# A minibinder against a bacterial cytoplasmic protein

The target was a bacterial cytoplasmic protein, or possibly one domain of it. Its binding site combined helices bearing aromatic and basic side chains with loops bearing acidic, small polar and hydrophobic ones. All structures and binding effects described here were computed rather than measured.

Target sequence: MSVFDLSEDHPLRLAHKKSSNHRADIERSQRCGCFFCKKTFGPDQIVDWVDEDSTALCPECGIDSVIGDASDVQITKAFLEEMHTAWFAVS

Starting binder sequence: MSRRERLRIILKRIQEFAGEDGDMPNAFARFLVAHGVSPEDALEVMRRSKNFDEFLVEMRRWVRAQ

This is the structural model for those sequences.
């Protein structure tokens, strides 16, 4: 079963929705993480946006897979690894 | 072509193919861009897919084979 088969209220999908159109949450965050490259950074390091400046691009890898801790998630290594496996792994 | 431009192109085509602009077309566009898939290759796999679900399966398989 692929994550692309998950119901829209599944925790992995809910967390994924926090990675788009999220500027207000990013600006309230203390720590952000990228679930592609799995690096963390402060919101002040984000310099590029898409979706009419509402979605952040990761300052390290350039992928729009950023989540801020104001989105009711803990930005931990384990969280970023789970999200990476779910959304970016090819197997 | 920049990742930003590639993302815009691939996402638009996936949304048109899927018939929606929700989180799943967006997630798959991110997957493709992150793995370096060109718009041309994505469109080719899309062309031979019967629907969005088949596209997801076929495109992931294509990425693994690279």

The 66-residue binder met the site with three of its helices. Helix 1 lay against the loops around target Val50 and Ile63, helix 2 crossed target His16, Trp87 and Phe88, and helix 4 reached target Phe4 and Val90. Each mutant was made from the running best and compared with it. Mutations always refer to binder residues.

## Helix 1 and the target's loops

Leu11Lys gave a large predicted gain over the starting design. The leucine, on helix 1, had made no steady contact with the target, whereas the lysine formed salt bridges with target Asp51 and Asp64. Placing a positive charge beside these carboxylates apparently outweighed the loss of a hydrogen bond from binder Asn26 to target Ser20 and of packing between binder Phe31 and target Val90. This mutant became the running best.

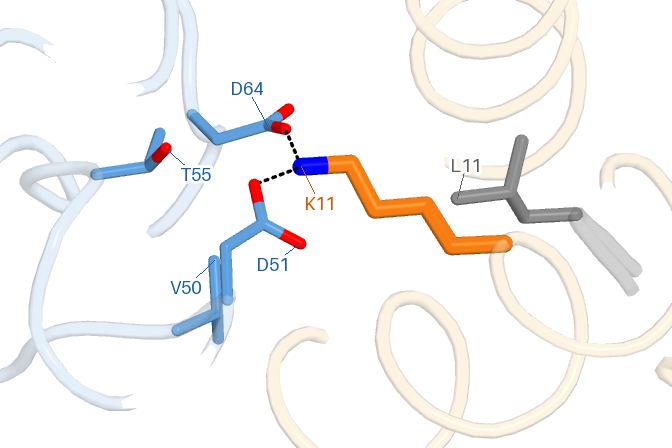
Leu11Lys, with the old side chain in gray, the new one in orange, and target Val50, Asp51, Thr55 and Asp64 in blue. Each close-up shows one of several predicted models, with close polar atoms joined by dashes; a bond that most other predictions lack is treated as absent in the text.

Lys11Arg/Arg60Glu scored below the running best and was dropped. Arg11 kept the lysine's salt bridges. On helix 4, Glu60 exchanged a glancing contact with target Phe4 for a hydrogen bond to target Ser2. Other contacts came and went, and binder Arg30 lost its hydrogen bond to target Ser20, but the decline could not be assigned to either mutation.

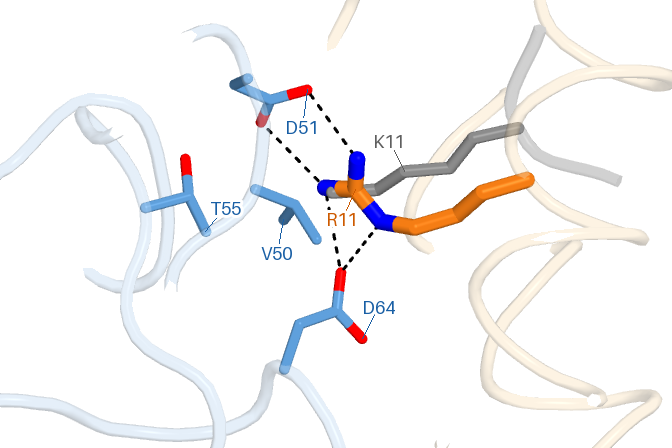
Lys11Arg beside target Asp51 and Asp64.

With Arg4Tyr, predicted binding was essentially unchanged. The arginine, on helix 1, had rested against target Leu57, and the tyrosine also covered target Asp48 and Val50, while binder Val63 lost touch with target Val90. The broader packing brought no net advantage, and Arg4 stayed.

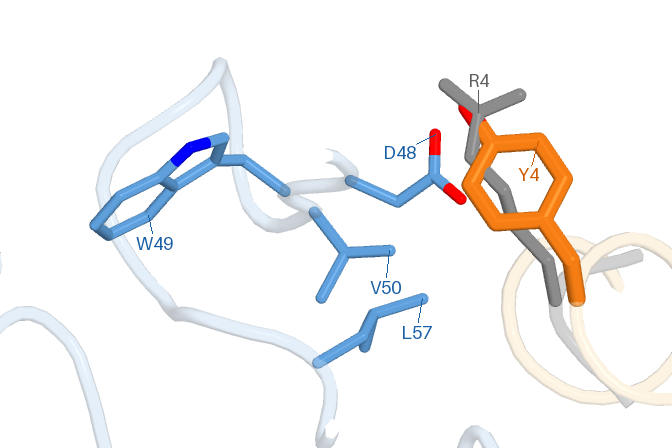
Arg4Tyr near target Asp48, Val50 and Leu57.

## Helix 2 and its flanking contacts

Arg30Tyr was predicted to weaken binding greatly and was discarded. From helix 2, the arginine had hydrogen-bonded to target His16, Ser19, Ser20 and the backbone of Asp64. It had also formed a salt bridge with that aspartate and lain against target Phe88. The mutant could not be placed reliably on the target, plausibly because a neutral phenol cannot replace a charged group that donates hydrogen bonds in several directions.

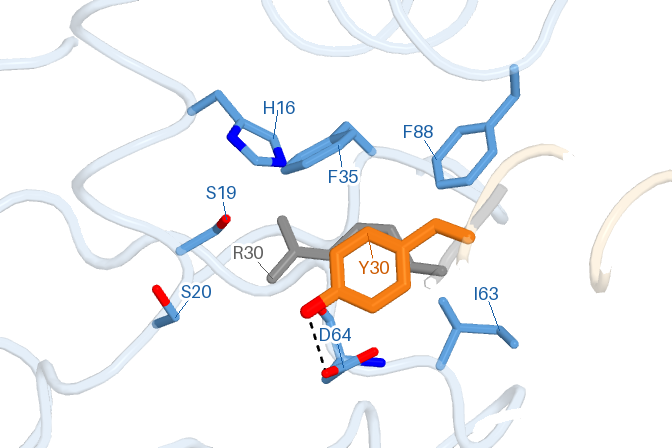
Arg30Tyr among target His16, Ser19, Ser20, Asp64 and Phe88.

Asn26Glu scored about level with the running best and was not adopted. The helix 2 asparagine had only grazed target Ser20. Glutamate formed a hydrogen bond there but brought negative charge close to target Asp51 and Asp64, so attraction and repulsion may have cancelled.

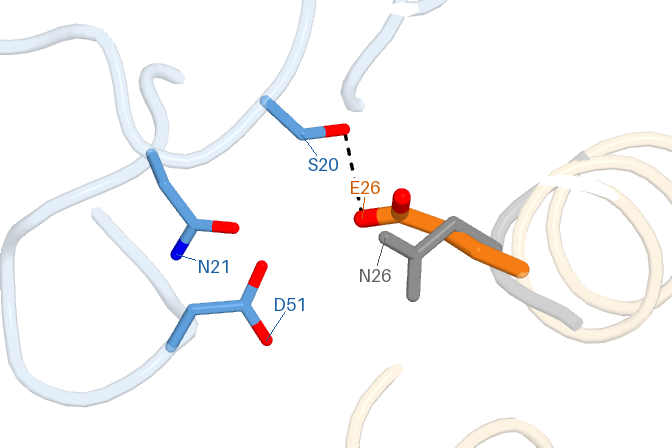
Asn26Glu with target Ser20, Asn21 and Asp51.

Arg60Leu made little difference to predicted binding. The arginine had merely brushed target Phe4, and the leucine found no lasting partner, suggesting that this helix 4 side chain contributed little. Arg60 was retained.

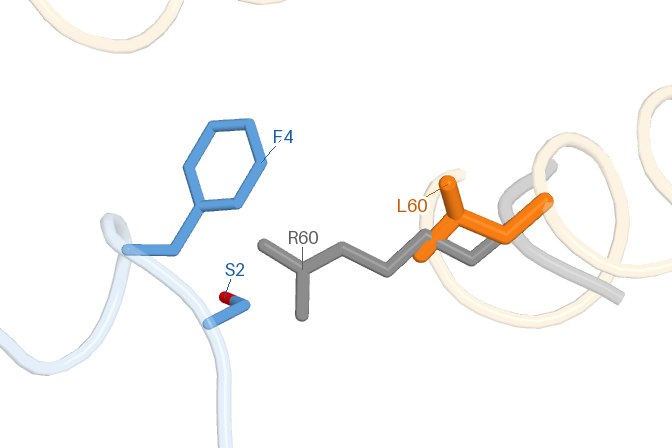
Arg60Leu near target Ser2 and Phe4.

Arg30His brought a large predicted loss and was set aside. Histidine still hydrogen-bonded to target Asp64 and touched Phe88, but the salt bridge and the bonds to target His16, Ser19 and Ser20 disappeared. The shorter, mostly neutral side chain seemed unable to span this polar pocket.

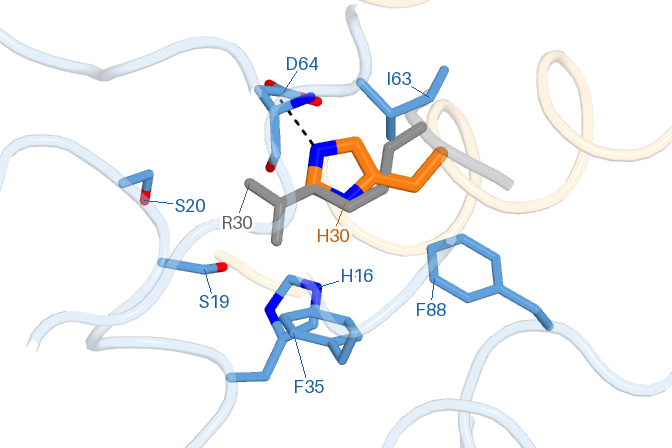
Arg30His with target His16, Ser19, Ser20, Asp64 and Phe88.

The Arg30Trp mutant was far less likely to bind, by the model, and Arg30 stayed. No dependable bound arrangement emerged, so its contacts were unknown. A bulky, uncharged indole was probably a poor match for the polar groups that had surrounded the arginine.

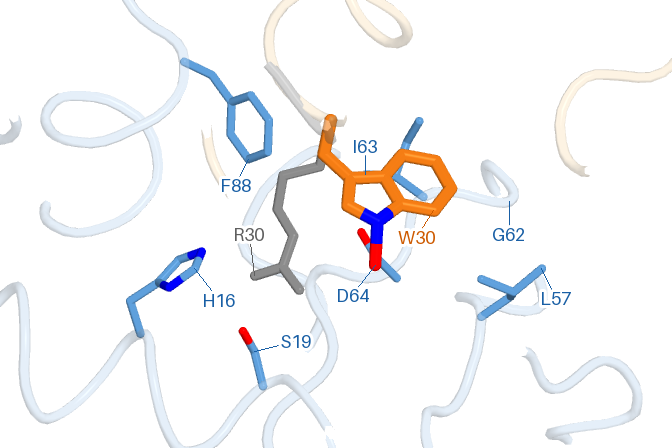
Arg30Trp among target His16, Ser19, Ile63, Asp64 and Phe88.

Ala27Arg/Arg60Trp scored far below the running best and was rejected. Ala27, on helix 2, had nestled against target His16 and Trp87, while binder Arg60 had made only marginal contact. The modelled complex was too uncertain to interpret. An arginine near target Arg13 might have been repelled, but the tryptophan could also have been responsible.

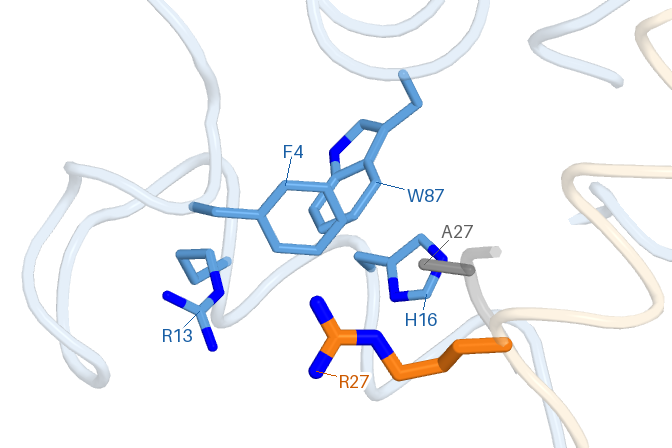
Ala27Arg with target Phe4, Arg13, His16 and Trp87.

Predicted binding was sharply reduced by Arg3Met/Arg30Ile, which was not kept. On helix 1, Met3 lay against target Gly62 and Ile63 but lacked the arginine's hydrogen bond to the backbone of target Cys61. Ile30 preserved packing against target Asp64 and Phe88 while giving up all of that position's polar bonds. This fitted the other substitutions at position 30, although Met3 may have contributed.

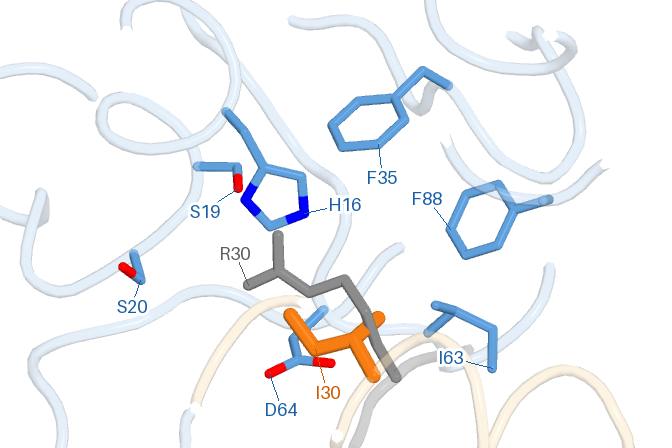
Arg30Ile amid target His16, Ser19, Ser20, Asp64 and Phe88.

## Around the target's aspartates

Lys11Leu/Arg64Ile produced a large predicted loss, leaving the running best in place. Restoring leucine removed the salt bridges to target Asp51 and Asp64, and Ile64 on helix 4 only skimmed target Val90, where arginine had packed. Given the effect of Leu11Lys alone, the missing lysine was the likelier cause.

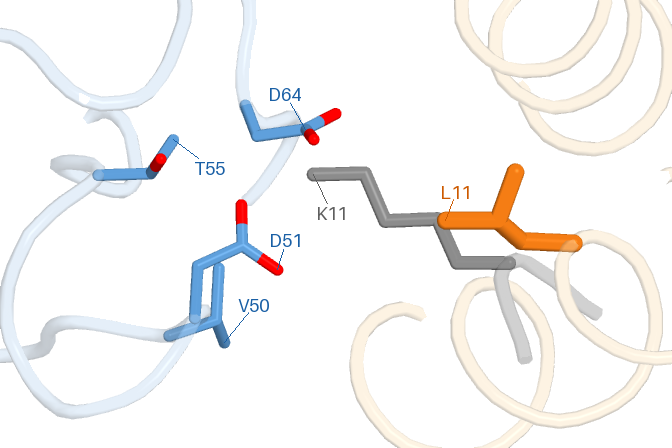
Lys11Leu beside target Asp51 and Asp64.

Arg4Lys was predicted to strengthen binding and was carried forward. Lysine kept the contact with target Leu57, added packing against Asp48 and Val50, and formed a salt bridge with Asp48. Tyrosine had covered the same residues without benefit, so the charge pair was the more probable source of the gain. New contacts elsewhere, including binder Asn26 with target Ser20 and binder Val33 with target Ile63, may have helped.

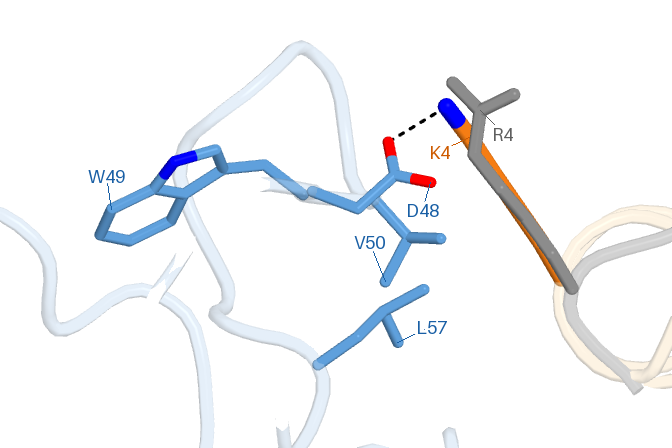
Arg4Lys near target Asp48, Val50 and Leu57.

Arg30His, repeated in the Lys4 background, again scored far below the running best and was dropped. This time histidine hydrogen-bonded to target His16 as well as Asp64, but it still lacked arginine's salt bridge and its bonds to target Ser19 and Ser20. A partial network appeared insufficient.

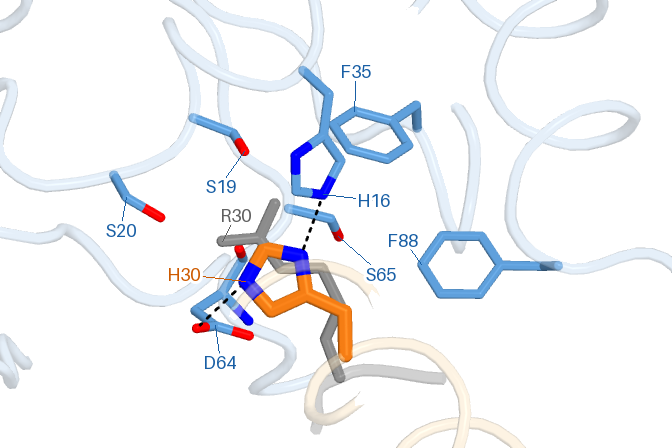
Arg30His among target His16, Ser19, Ser20, Asp64 and Ser65.

Arg8Glu/Gln15Arg improved predicted binding and became the running best. Both positions lay on helix 1. Glu8 settled against target Val50, which the arginine had scarcely reached, and Arg15 formed a salt bridge with target Asp51, where glutamine had had no steady partner. The added charge pair offered a reasonable explanation, though neither mutation was tested alone.

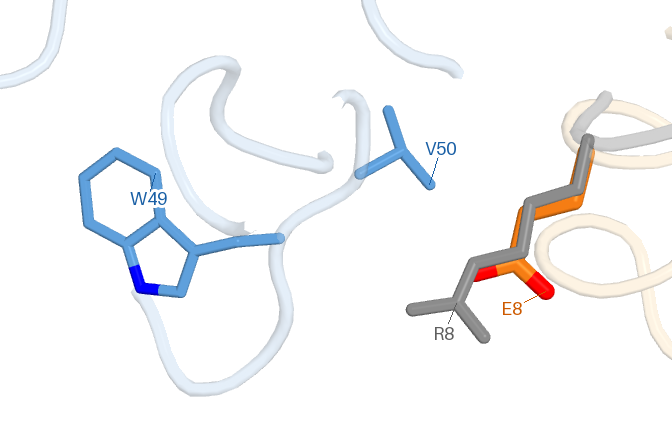
Arg8Glu beside target Trp49 and Val50.

## The aromatic patch and the charged margins

Ala27Tyr left predicted binding about the same, and Ala27 remained. Alanine had touched target His16 and Trp87, whereas tyrosine lay against target Val3 and Trp87. The position could therefore accommodate a large ring, which argued against size alone as the explanation for the earlier Ala27Arg/Arg60Trp result.

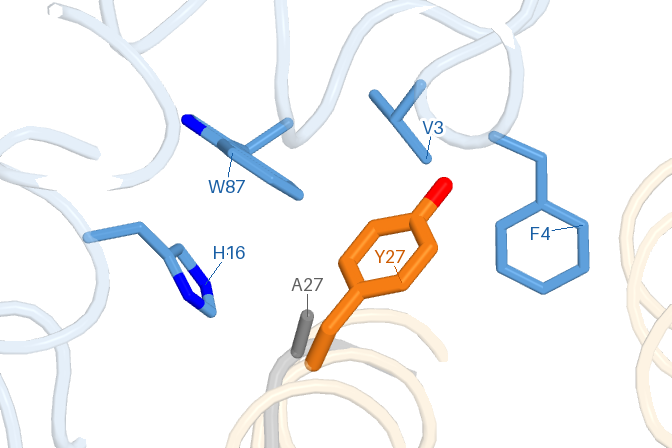
Ala27Tyr with target Val3, Phe4, His16 and Trp87.

By the model, Lys4Tyr/Asp23Ser was much less likely to bind, and it was discarded. Tyr4 still covered target Val50 and Leu57 but could not form the salt bridge to Asp48. On helix 2, Asp23 had paired with target Arg13 and leaned on Lys17, both of which serine hardly reached. Removing charge pairs from separate parts of the interface probably explained the loss, in unknown proportions.

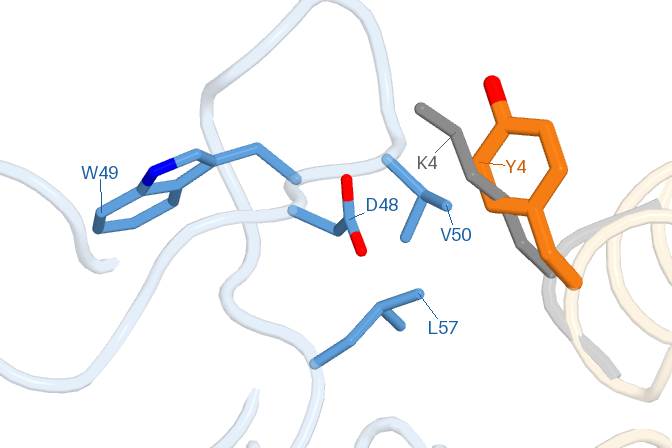
Lys4Tyr near target Asp48, Val50 and Leu57.

Phe28Ala/Trp62Phe yielded a predicted gain and was kept. Ala28, on helix 2, gave up most of the phenylalanine's contact with target Phe4, and position 62 on helix 4 had no steady target contact before or after. Binder Met59 now met target Phe4, and binder Phe31 and His35 gained packing against target Val90 and Phe88, respectively, while binder Ala27 parted from target His16. The smaller side chains may have let the helices settle differently, but the contacts at the mutated positions did not explain the gain.

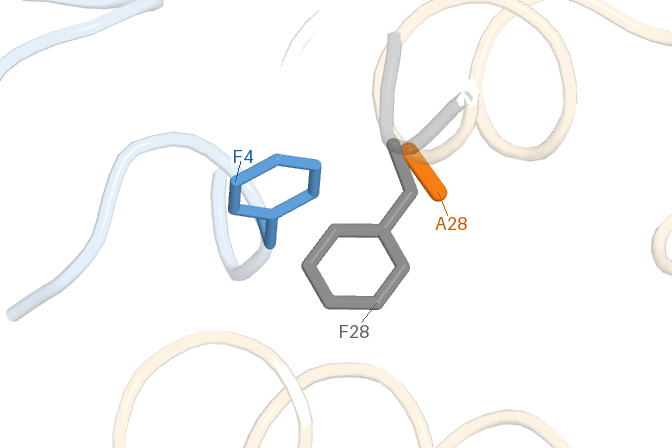
Phe28Ala beside target Phe4.

## The interface as a whole

The best design overall carried Arg4Lys/Arg8Glu/Leu11Lys/Gln15Arg/Phe28Ala/Trp62Phe. It showed a large predicted gain over the start, and its interface was modelled with confidence.

Final binder sequence: MSRKERLEIIKKRIREFAGEDGDMPNAAARFLVAHGVSPEDALEVMRRSKNFDEFLVEMRRFVRAQ

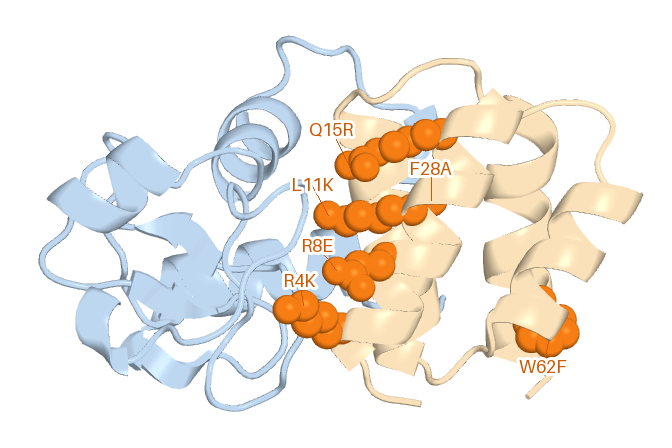
The final complex, with the target in pale blue, the binder in pale orange and the side chains that differ from the start as orange spheres.

The predictions favored arginine at binder position 30, where it linked target His16, Ser19, Ser20 and Asp64. Along helix 1 they favored positive side chains facing the target's aspartates: Lys11 at Asp51 and Asp64, Lys4 at Asp48 and, less certainly, Arg15 at Asp51. They also supported keeping an acid at position 23, opposite target Arg13, although that evidence came from a double mutant.

Around these polar anchors, binder Met24, Ala27, Phe31, Ala34, Leu56, Met59 and Val63 supplied a nonpolar surface for target Phe4, Trp87, Phe88 and Val90. Positions 26, 27 and 60 each tolerated a substitution without predicted benefit, and smaller residues at 28 and 62 were favored as a pair. The changes to avoid, by the model, were aromatic or aliphatic replacements for Arg30 and combinations that stripped away the salt bridges of Lys11, or of Lys4 and Asp23. Pairing Arg27 with Trp60 was also strongly disfavored, and Arg11 with Glu60 less severely so.